Target, the FAD assembly factor SdhE from a Rhodospirillaceae bacterium: MGETEEDLRRRLYYQAAHRGMKESDLLLGTFAKVHLPRFDATQLAEFDRLLQLQDRDILYWRLGQEPLPPEHDGPVMRLLLAFTLVAGFSISEKR

Starting binder, a 113-residue nanobody: QVQLQESGGGLVQAGGSLRLSCAASGNIFALLLMGWYRQAPGKEREFVAAIEWNGSTKYADSVKGRFTISRDNAKNTVYLQMNSLKPEDTAVYYCASNDGEYWGQGTQVTVSS

Computed backbone of the complex, before any changes:
Amino acid sequence: MGETEEDLRRRLYYQAAHRGMKESDLLLGTFAKVHLPRFDATQLAEFDRLLQLQDRDILYWRLGQEPLPPEHDGPVMRLLLAFTLVAGFSISEKR
Amino acid sequence: QVQLQESGGGLVQAGGSLRLSCAASGNIFALLLMGWYRQAPGKEREFVAAIEWNGSTKYADSVKGRFTISRDNAKNTVYLQMNSLKPEDTAVYYCASNDGEYWGQGTQVTVSS
């Protein structure tokens, strides 16, 4: 008995938002909030694999401090690296 | 792990301009999202502008068209260019990183009418 897509989306959102590192929670949590509702099954599977990577590596690639290895260069990773964080983020709620 | 130091505040006449600077030092991951907030006496701290590492920006409606946030990643510095200043812009301006995880000490901006 496998996860439904909705159960998978809920699990992936939780994992993205609870990395244990504030910077990763911000980036991956905001990205997941924006994109997970719109991902198809292939994109969900890629995101699930992406979430198994080290947060430090993801952040270095995001900040352009290290080149993205070809084995991690996929459509969802490209979306993450191009993601406009401020557009998906409720900054006004921090007054 | 991160220090934020604001500068550039002061007294200016209505209609004038000021440029605030925020120098950041420490962990580069804290530079993912930088921003400015302000707090006037007796009011809650409010969002002014934010900029992320790639240069994408967001502004509060009250400052759109008058204020411009920018960054120099080589200097780890974020700027707020404030034009067409009004007395209601009078506040302490705070630099913040990563949605308020780290804050500077603030710089006073006073706009006289």
């Amino acid at each position: 008995m496998g996860e439904t897509e909705e159960d998978l989306r809920r699990r992936l959102y939780y994992q993205a938002a609870h990395r244990g590192m504030k910077e990763s929670d911000l980036l991956l949590g905001t990205f997941a909030k924006v994109h997970l509702p719109r991902f198809d099954a292939t994109q969900l599977a890629e995101f699930d694999r992406l979430l198994q990577l080290q947060d430090r590596d993801i952040l270095y690639w995001r900040l352009g401090q290290e080149p993205l290895p070809p084995e991690h260069d996929g459509p969802v990773m490209r979306l993450l690296l191009a993601f406009t964080l401020v557009a998906g983020f409720s900054i006004s709620e921090k007054r | 792990q991160v220090q934020l130091q604001e500068s550039g505040g002061g007294l200016v006449q209505a209609g004038g301009s000021l440029r605030l600077s925020c120098a950041a030092s420490g962990n580069i991951f804290a530079l993912l999202l930088m921003g400015w907030y302000r707090q006037a006496p007796g009011k809650e701290r409010e969002f002014v502008a934010a900029i992320e590492w790639n240069g994408s920006t967001k502004y509060a409606d009250s400052v759109k068209g008058r204020f411009t946030i920018s960054r120099d990643n080589a200097k780890n510095t974020v700027y707020l260019q404030m034009n067409s200043l009004k007395p209601e812009d009078t506040a302490v301006y705070y630099c913040a990183s990563n949605d308020g995880e780290y804050w500077g000490q603030g710089t006073q901006v006073t706009v006289s009418s």

The site combined helical target residues, including K22, E23, L26, L59, Y60, R62, L63, L85 and V86, with loop residues such as M21, Q65, F89, I91 and K94. Much of it was hydrophobic, with charged side chains interspersed. Numbering runs sequentially along each chain and follows no antibody scheme.

All structures and binding outcomes here were computed by a structure prediction model, and none was measured. Each mutant was made from, and compared with, the baseline, meaning the best design up to that point.

## Mutant 1: K58I+N98G

Against the baseline, K58I+N98G was predicted to leave the nanobody a poorer binder. In CDR2, K58 had lain against target V86 and I91 and hydrogen-bonded to the backbone of F89, whereas isoleucine kept only V86. In CDR3, glycine gave up most of N98's contact with target L26. Either loss could have mattered.

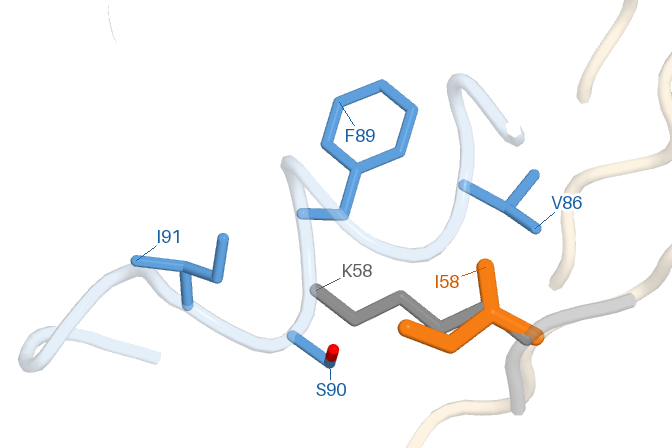
K58I beside target V86, F89, S90 and I91, with the old side chain gray, the new one orange and target residues blue. Here and below, any dashes link polar atoms that lie close in one sampled model; the description keeps to bonds found in a majority of the models.

## Mutant 2: L32F+L33I

L32F+L33I came out as a downgrade to predicted binding. These CDR1 leucines had covered hydrophobic target residues, L32 meeting L85 and L33 meeting L26 and F89. The mutant could not be placed reliably on the target. Both replacements were still hydrophobic, so added bulk or altered branching may have spoiled the fit.

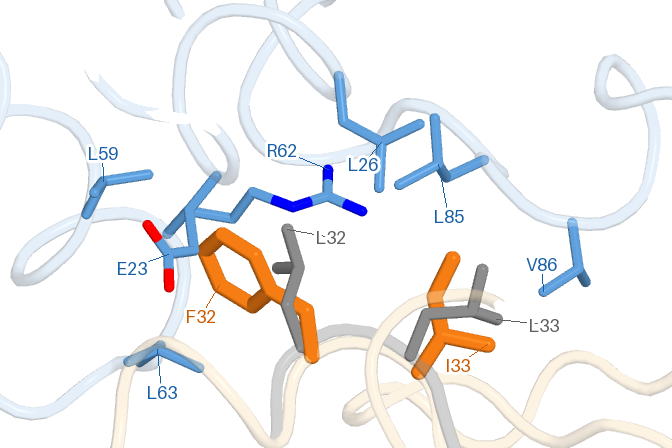
L32F+L33I among target E23, L26, L59, R62, L63, L85 and V86.

## Mutant 3: F29N

The binder with F29N was expected to bind far less avidly than the baseline. The ring of F29, in CDR1, had nestled among target M21, E23, R56, L59, Y60 and L63. With asparagine, no dependable binding mode emerged. A short, polar side chain probably could not cover that broad, largely nonpolar patch.

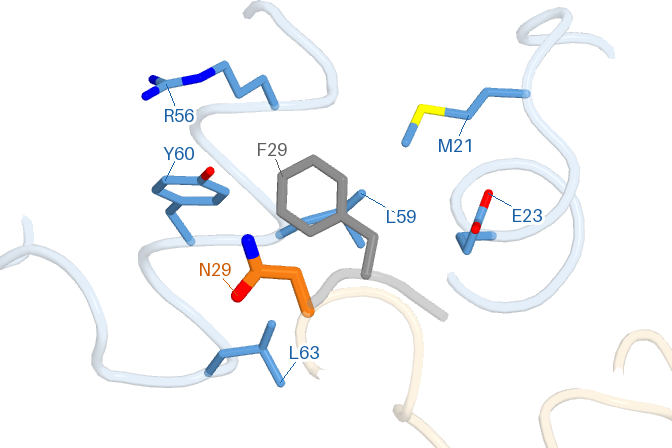
F29N with target M21, E23, R56, L59, Y60 and L63.

## Mutant 4: E52K

Engineered into the baseline, E52K greatly loosened modelled binding. E52, in CDR2, had formed a salt bridge with target R62, hydrogen-bonded to the backbone of L85 and rested against T84, L85 and V86. The mutant's position on the target was uncertain. Lysine would bring a positive charge up to the arginine and could not accept a backbone hydrogen bond, which plausibly explained the drop.

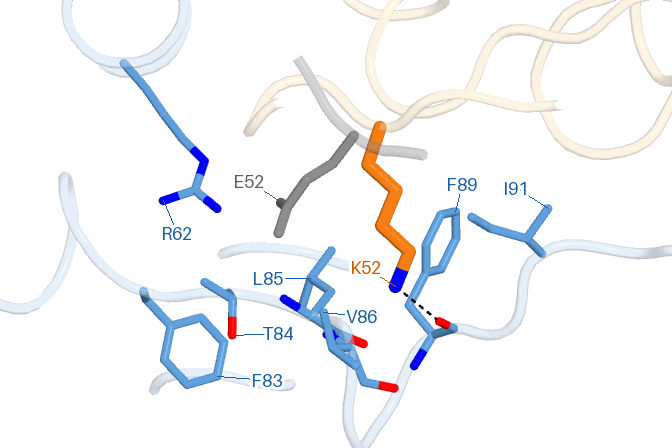
E52K near target R62, F83, T84, L85, V86, F89 and I91.

## Mutant 5: A50G

A50G was predicted to make the nanobody a weaker binder than the baseline. This CDR2 alanine had only grazed target V86 and I91, and glycine grazed V86 alone. Binder L32 also shifted from target L85 to E23. Such light contacts hardly explained the result, though the methyl group may have helped keep neighbouring side chains in place.

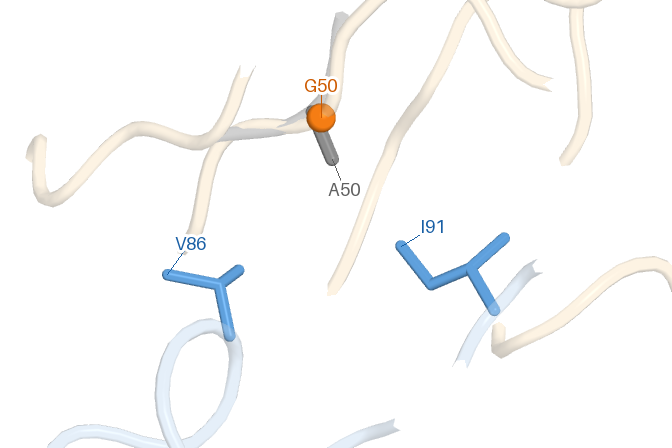
A50G beside target V86 and I91.

## Mutant 6: F29K

F29K amounted to a large downgrade to predicted binding. The aromatic contacts around target M21, L59, Y60 and L63 gave way to a complex that could not be modelled with confidence. Lysine has a long aliphatic stem, but in this background it apparently did not make up for the ring.

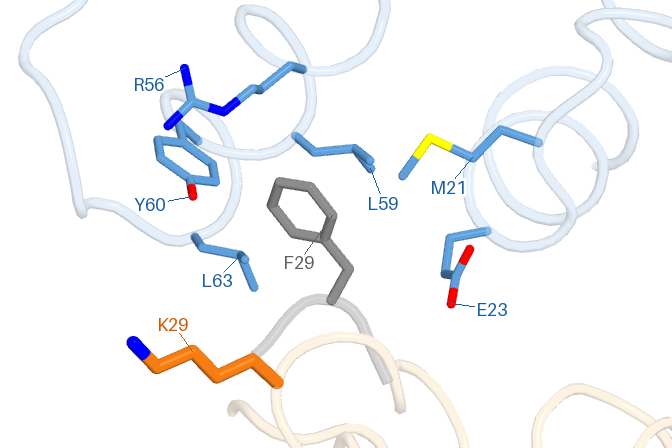
F29K with target M21, E23, R56, L59, Y60 and L63.

## Mutant 7: W53M+E101L

With W53M+E101L, the binder was expected to hold the target less avidly than the baseline did. In CDR2, methionine still touched target L63 but lacked tryptophan's hydrogen bond to its backbone. In CDR3, leucine kept E101's contact with target K22 and removed a negative charge close to E23, while binder L33 lost target L26. Any relief of repulsion seemed to be outweighed, but the two replacements could not be separated here.

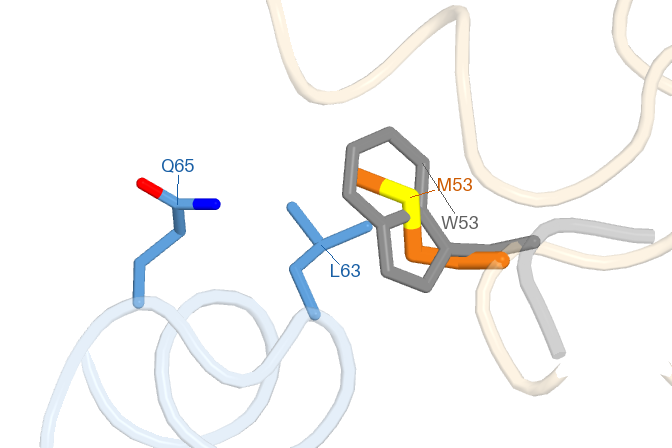
W53M beside target L63 and Q65.

## Mutant 8: F29R+E52Q

Built into the baseline, F29R+E52Q sharply loosened predicted binding. No trustworthy arrangement of the two chains was found. Arginine put a charge where the ring had met target L59, Y60 and L63, and glutamine removed the charge that had paired with target R62. Either change might have been enough.

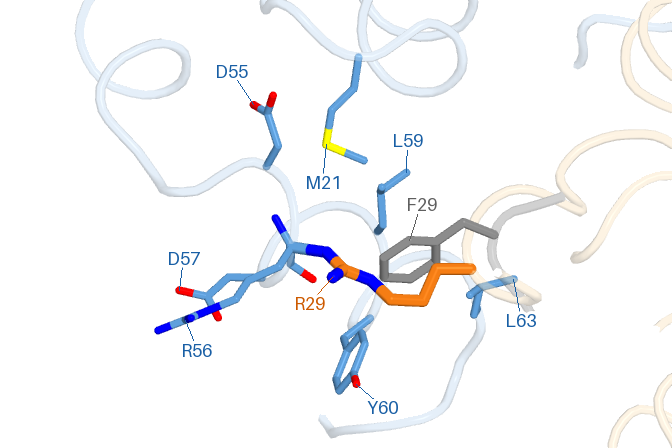
F29R among target M21, D55, R56, D57, L59, Y60 and L63.

## Mutant 9: D99A

Against the baseline, D99A was predicted to leave the nanobody a better binder. D99, in CDR3, had touched target F89 and formed a salt bridge with K94. Alanine kept the F89 contact without the bridge, and binder E52 lost its contact with target T84. A methyl group may have suited the aromatic neighbour better than a carboxylate, and an exposed salt bridge is often worth little. D99A was carried into the baseline.

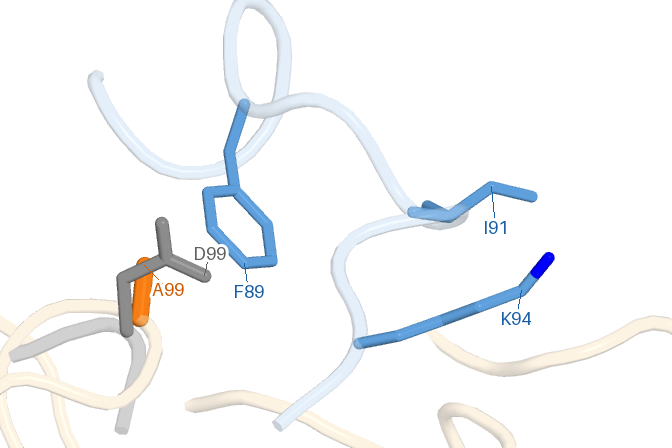
D99A near target F89, I91 and K94.

## Mutant 10: F29K+A30S

F29K+A30S was a downgrade to computed binding relative to the new baseline. K29 lay along target M21, E23, L59 and Y60 but missed R56 and L63, which phenylalanine had reached. Next to it in CDR1, serine turned A30's faint contact with target E23 into a hydrogen bond. That bond apparently did not repay the lost coverage.

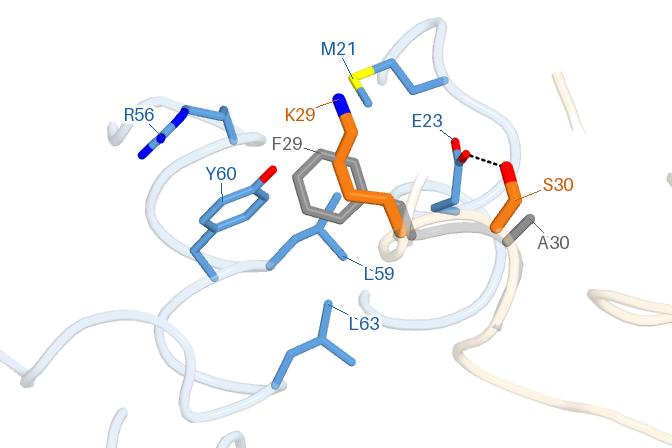
F29K+A30S with target M21, E23, R56, L59, Y60 and L63.

## Mutant 11: F29K

The binder with F29K, this time on the baseline carrying D99A, was expected to bind much less avidly. Again the ring's contacts were replaced by no well-defined complex. D99A alone therefore did not make lysine acceptable, and the milder loss in the previous mutant suggested that S30 had given some support.

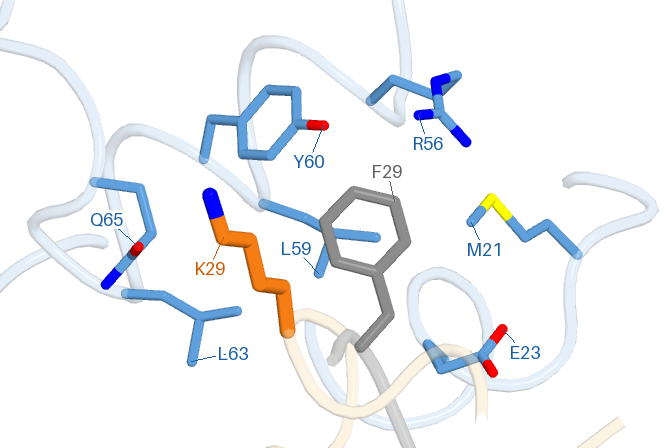
F29K, laid onto the earlier design's pose, with target M21, E23, R56, L59, Y60, L63 and Q65.

## Mutant 12: K58N

Introduced into the baseline, K58N loosened modelled binding. Asparagine only brushed target V86, losing both the I91 contact and the hydrogen bond to the backbone of F89. Although polar, it was probably too short to do what lysine did, which was to lay a stem across hydrophobic residues and reach the backbone beyond.

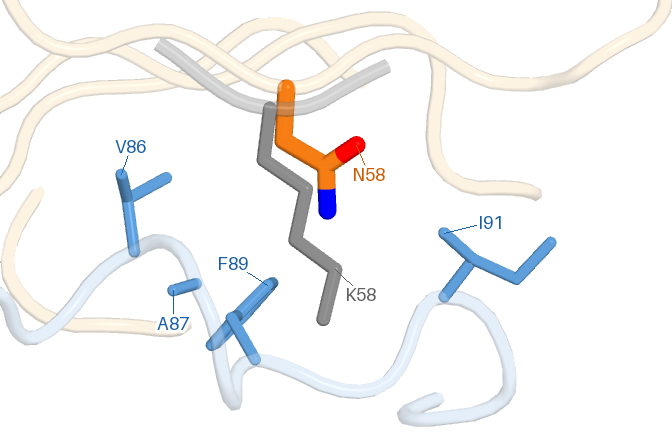
K58N near target V86, A87, F89 and I91.

## Mutant 13: K58G

Compared with the baseline, K58G was predicted to give a poorer binder. Glycine left just a trace of contact with target V86 and none with F89 or I91. Binder E52 regained target T84, while binder I28 lost target L63. As with isoleucine and asparagine, the result pointed to a need for lysine's reach and hydrogen-bonding tip.

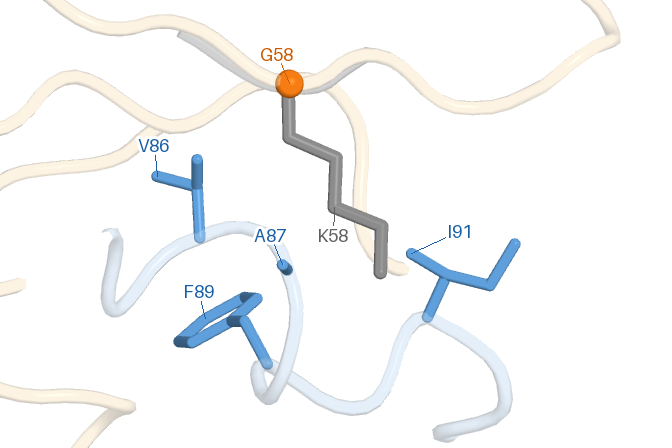
K58G near target V86, A87, F89 and I91.

## Mutant 14: E52R

E52R proved a severe downgrade to predicted binding. In this baseline, glutamate paired with target R62 and hydrogen-bonded to the backbones of both L85 and V86. The arginine mutant had no reliable placement. Every replacement tried here had removed the carboxylate and fared badly, suggesting that this spot called for a negatively charged hydrogen-bond acceptor.

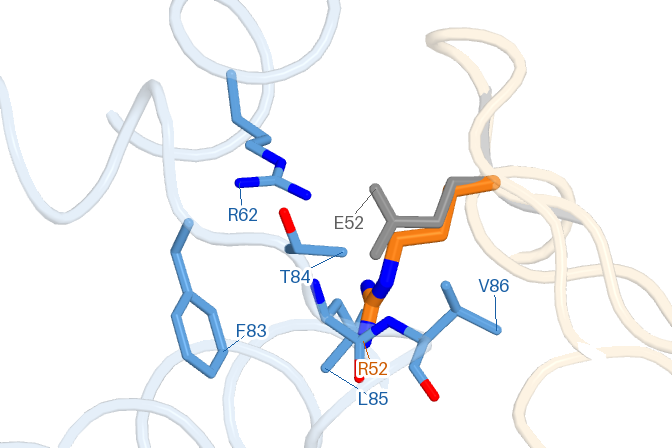
E52R, laid onto the earlier design's pose, with target R62, F83, T84, L85 and V86.

## Mutant 15: E101L

The binder carrying E101L was expected to bind less avidly than the baseline. Leucine touched target K22 as glutamate had, but offered that lysine no opposite charge. Binder L33 also lost target L26, as it had with W53M+E101L. Since E101L was unfavorable by itself, the earlier pair's loss could not be assigned simply to W53M.

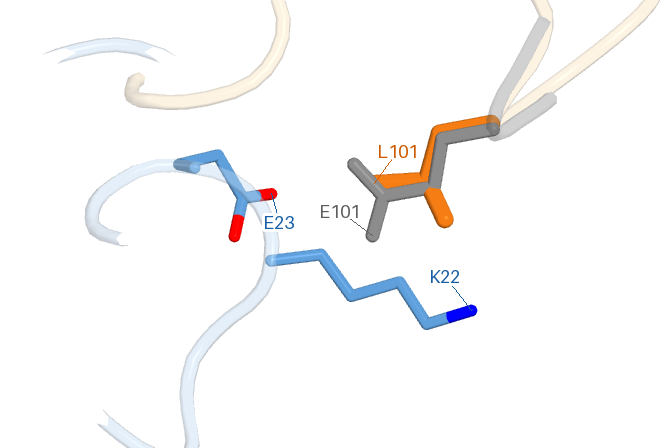
E101L beside target K22 and E23.

## Mutant 16: I28P+F29L

Engineered into the baseline, I28P+F29L greatly loosened computed binding. I28, in CDR1, had rested on target L63 and Q65, whereas proline made no lasting contact. L29 kept target E23, L59 and Y60 but not M21, R56 or L63. Both replacements shrank the area covered by CDR1, and proline may also have altered the loop's shape.

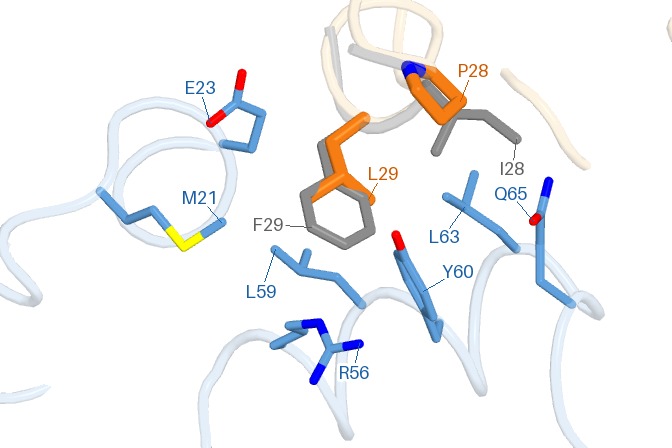
I28P+F29L with target M21, E23, R56, L59, Y60, L63 and Q65.

## Mutant 17: F29K+N98I

Against the baseline, F29K+N98I was predicted to leave the nanobody a better binder. K29 again met target M21, E23, L59 and Y60 without R56 or L63. In CDR3, N98 had touched target L26, but isoleucine settled against F89, while binder A99 moved from target F89 to E23. Binder I28 gained target Y60, and binder L32 gained target L63.

F29K alone had done very poorly on the same baseline, so N98I made the difference in the presence of lysine. A hydrophobic contact with target F89 may have steadied an arrangement in which neighbours covered for the missing ring. N98I was never tested alone, so whether lysine itself helped remained unknown. Both replacements joined the baseline.

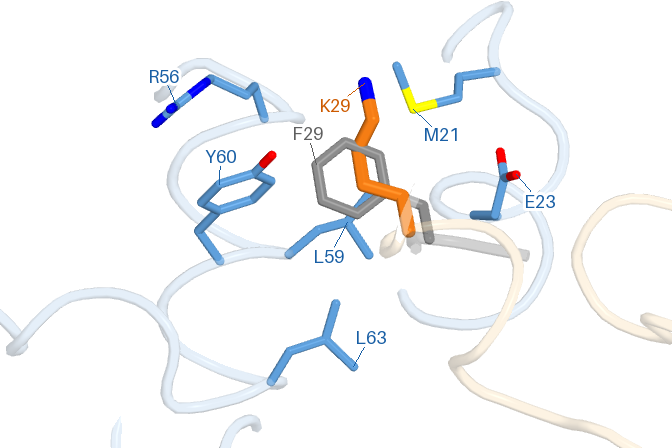
F29K with target M21, E23, R56, L59, Y60 and L63.

## Mutant 18: G100Y

G100Y registered as a large downgrade to predicted binding. This CDR3 glycine had scarcely met target K22 and E23, while tyrosine pressed against both and hydrogen-bonded to E23. However, binder E101 lost its contact and salt bridge with target K22, pairing with R95 instead, and binder I28 lost target Y60. The bulky ring seemed to displace more than it added, and the loop may have needed glycine's flexibility.

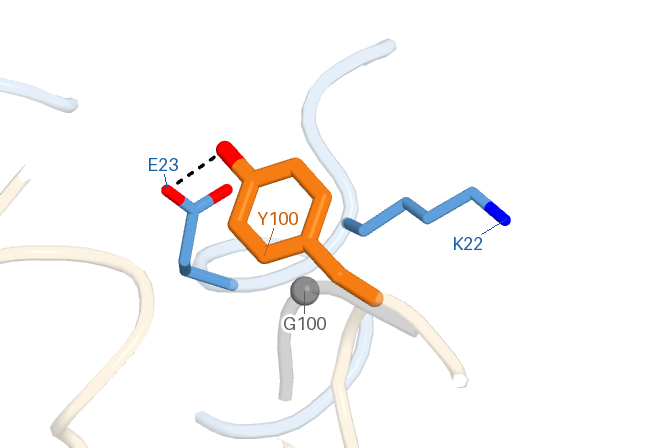
G100Y beside target K22 and E23.

## Mutant 19: I28L+E101Q

The binder with I28L+E101Q was expected to bind far less avidly than the baseline. Leucine kept target L63 and Q65 but lost the Y60 contact of I28. Glutamine still touched target K22 but could not form the salt bridge that E101 made in this baseline. Both replacements were conservative and each removed an interaction, so their shares of the loss were unclear.

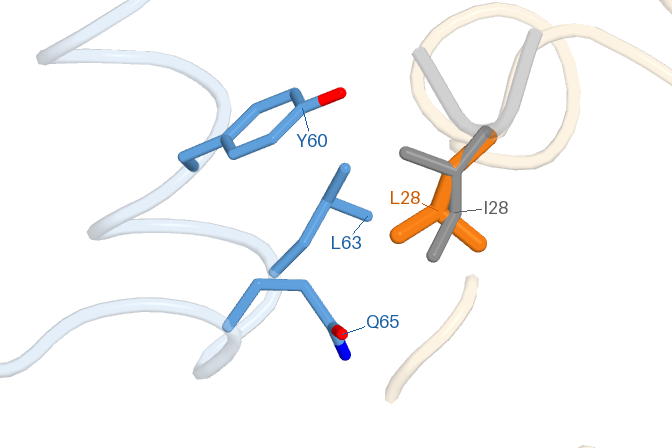
I28L near target Y60, L63 and Q65.

## The final design and its target

The best design overall carried F29K+N98I+D99A. It was predicted to bind far better than the starting nanobody, with moderate confidence in the modelled interface.

Final sequence: QVQLQESGGGLVQAGGSLRLSCAASGNIKALLLMGWYRQAPGKEREFVAAIEWNGSTKYADSVKGRFTISRDNAKNTVYLQMNSLKPEDTAVYYCASIAGEYWGQGTQVTVSS

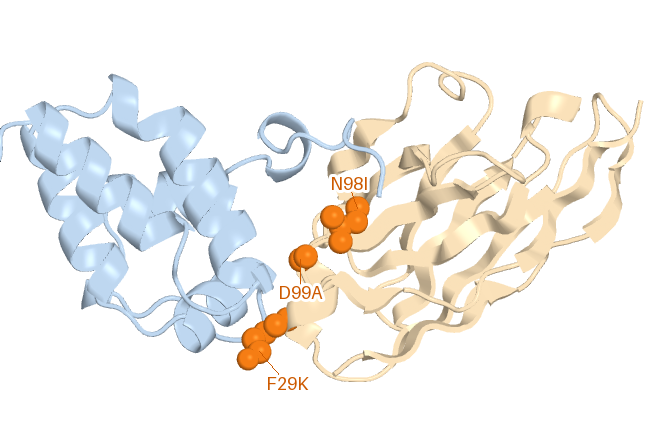
The whole final complex, with the target pale blue, the binder pale orange and side chains that differ from the start shown as orange spheres.

The predictions favored a CDR2 that gripped the target with specific polar groups: glutamate at binder position 52 for target R62 and the L85 and V86 backbone, and lysine at 58 to cross target V86 and I91 and reach the F89 backbone. Binder W53 added a hydrogen bond to the backbone of target L63, though its value was not isolated.

In CDR1, they favored broad coverage of the target patch around M21, L59, Y60 and L63, and of L85 and F89, with I28, L32 and L33 retained. Position 29 did well with phenylalanine, and lysine came out ahead only alongside I98. In CDR3, the preferred combination was isoleucine at 98 against target F89, alanine at 99, glycine at 100 and glutamate at 101 opposite target K22. Framework contacts completed the final model, with binder F47 on target I91, binder E44 on target K94, and binder Y37 and W103 on target R95, but none was varied.

The predictions argued against a positive charge at binder position 52, shorter side chains at 58, glycine at 50, replacing F29 without support elsewhere, a bulky ring at 100 and removing the acid at 101. They also favored judging a replacement by the whole interface, since one improved design had given up a salt bridge and one of the poorest had gained a hydrogen bond.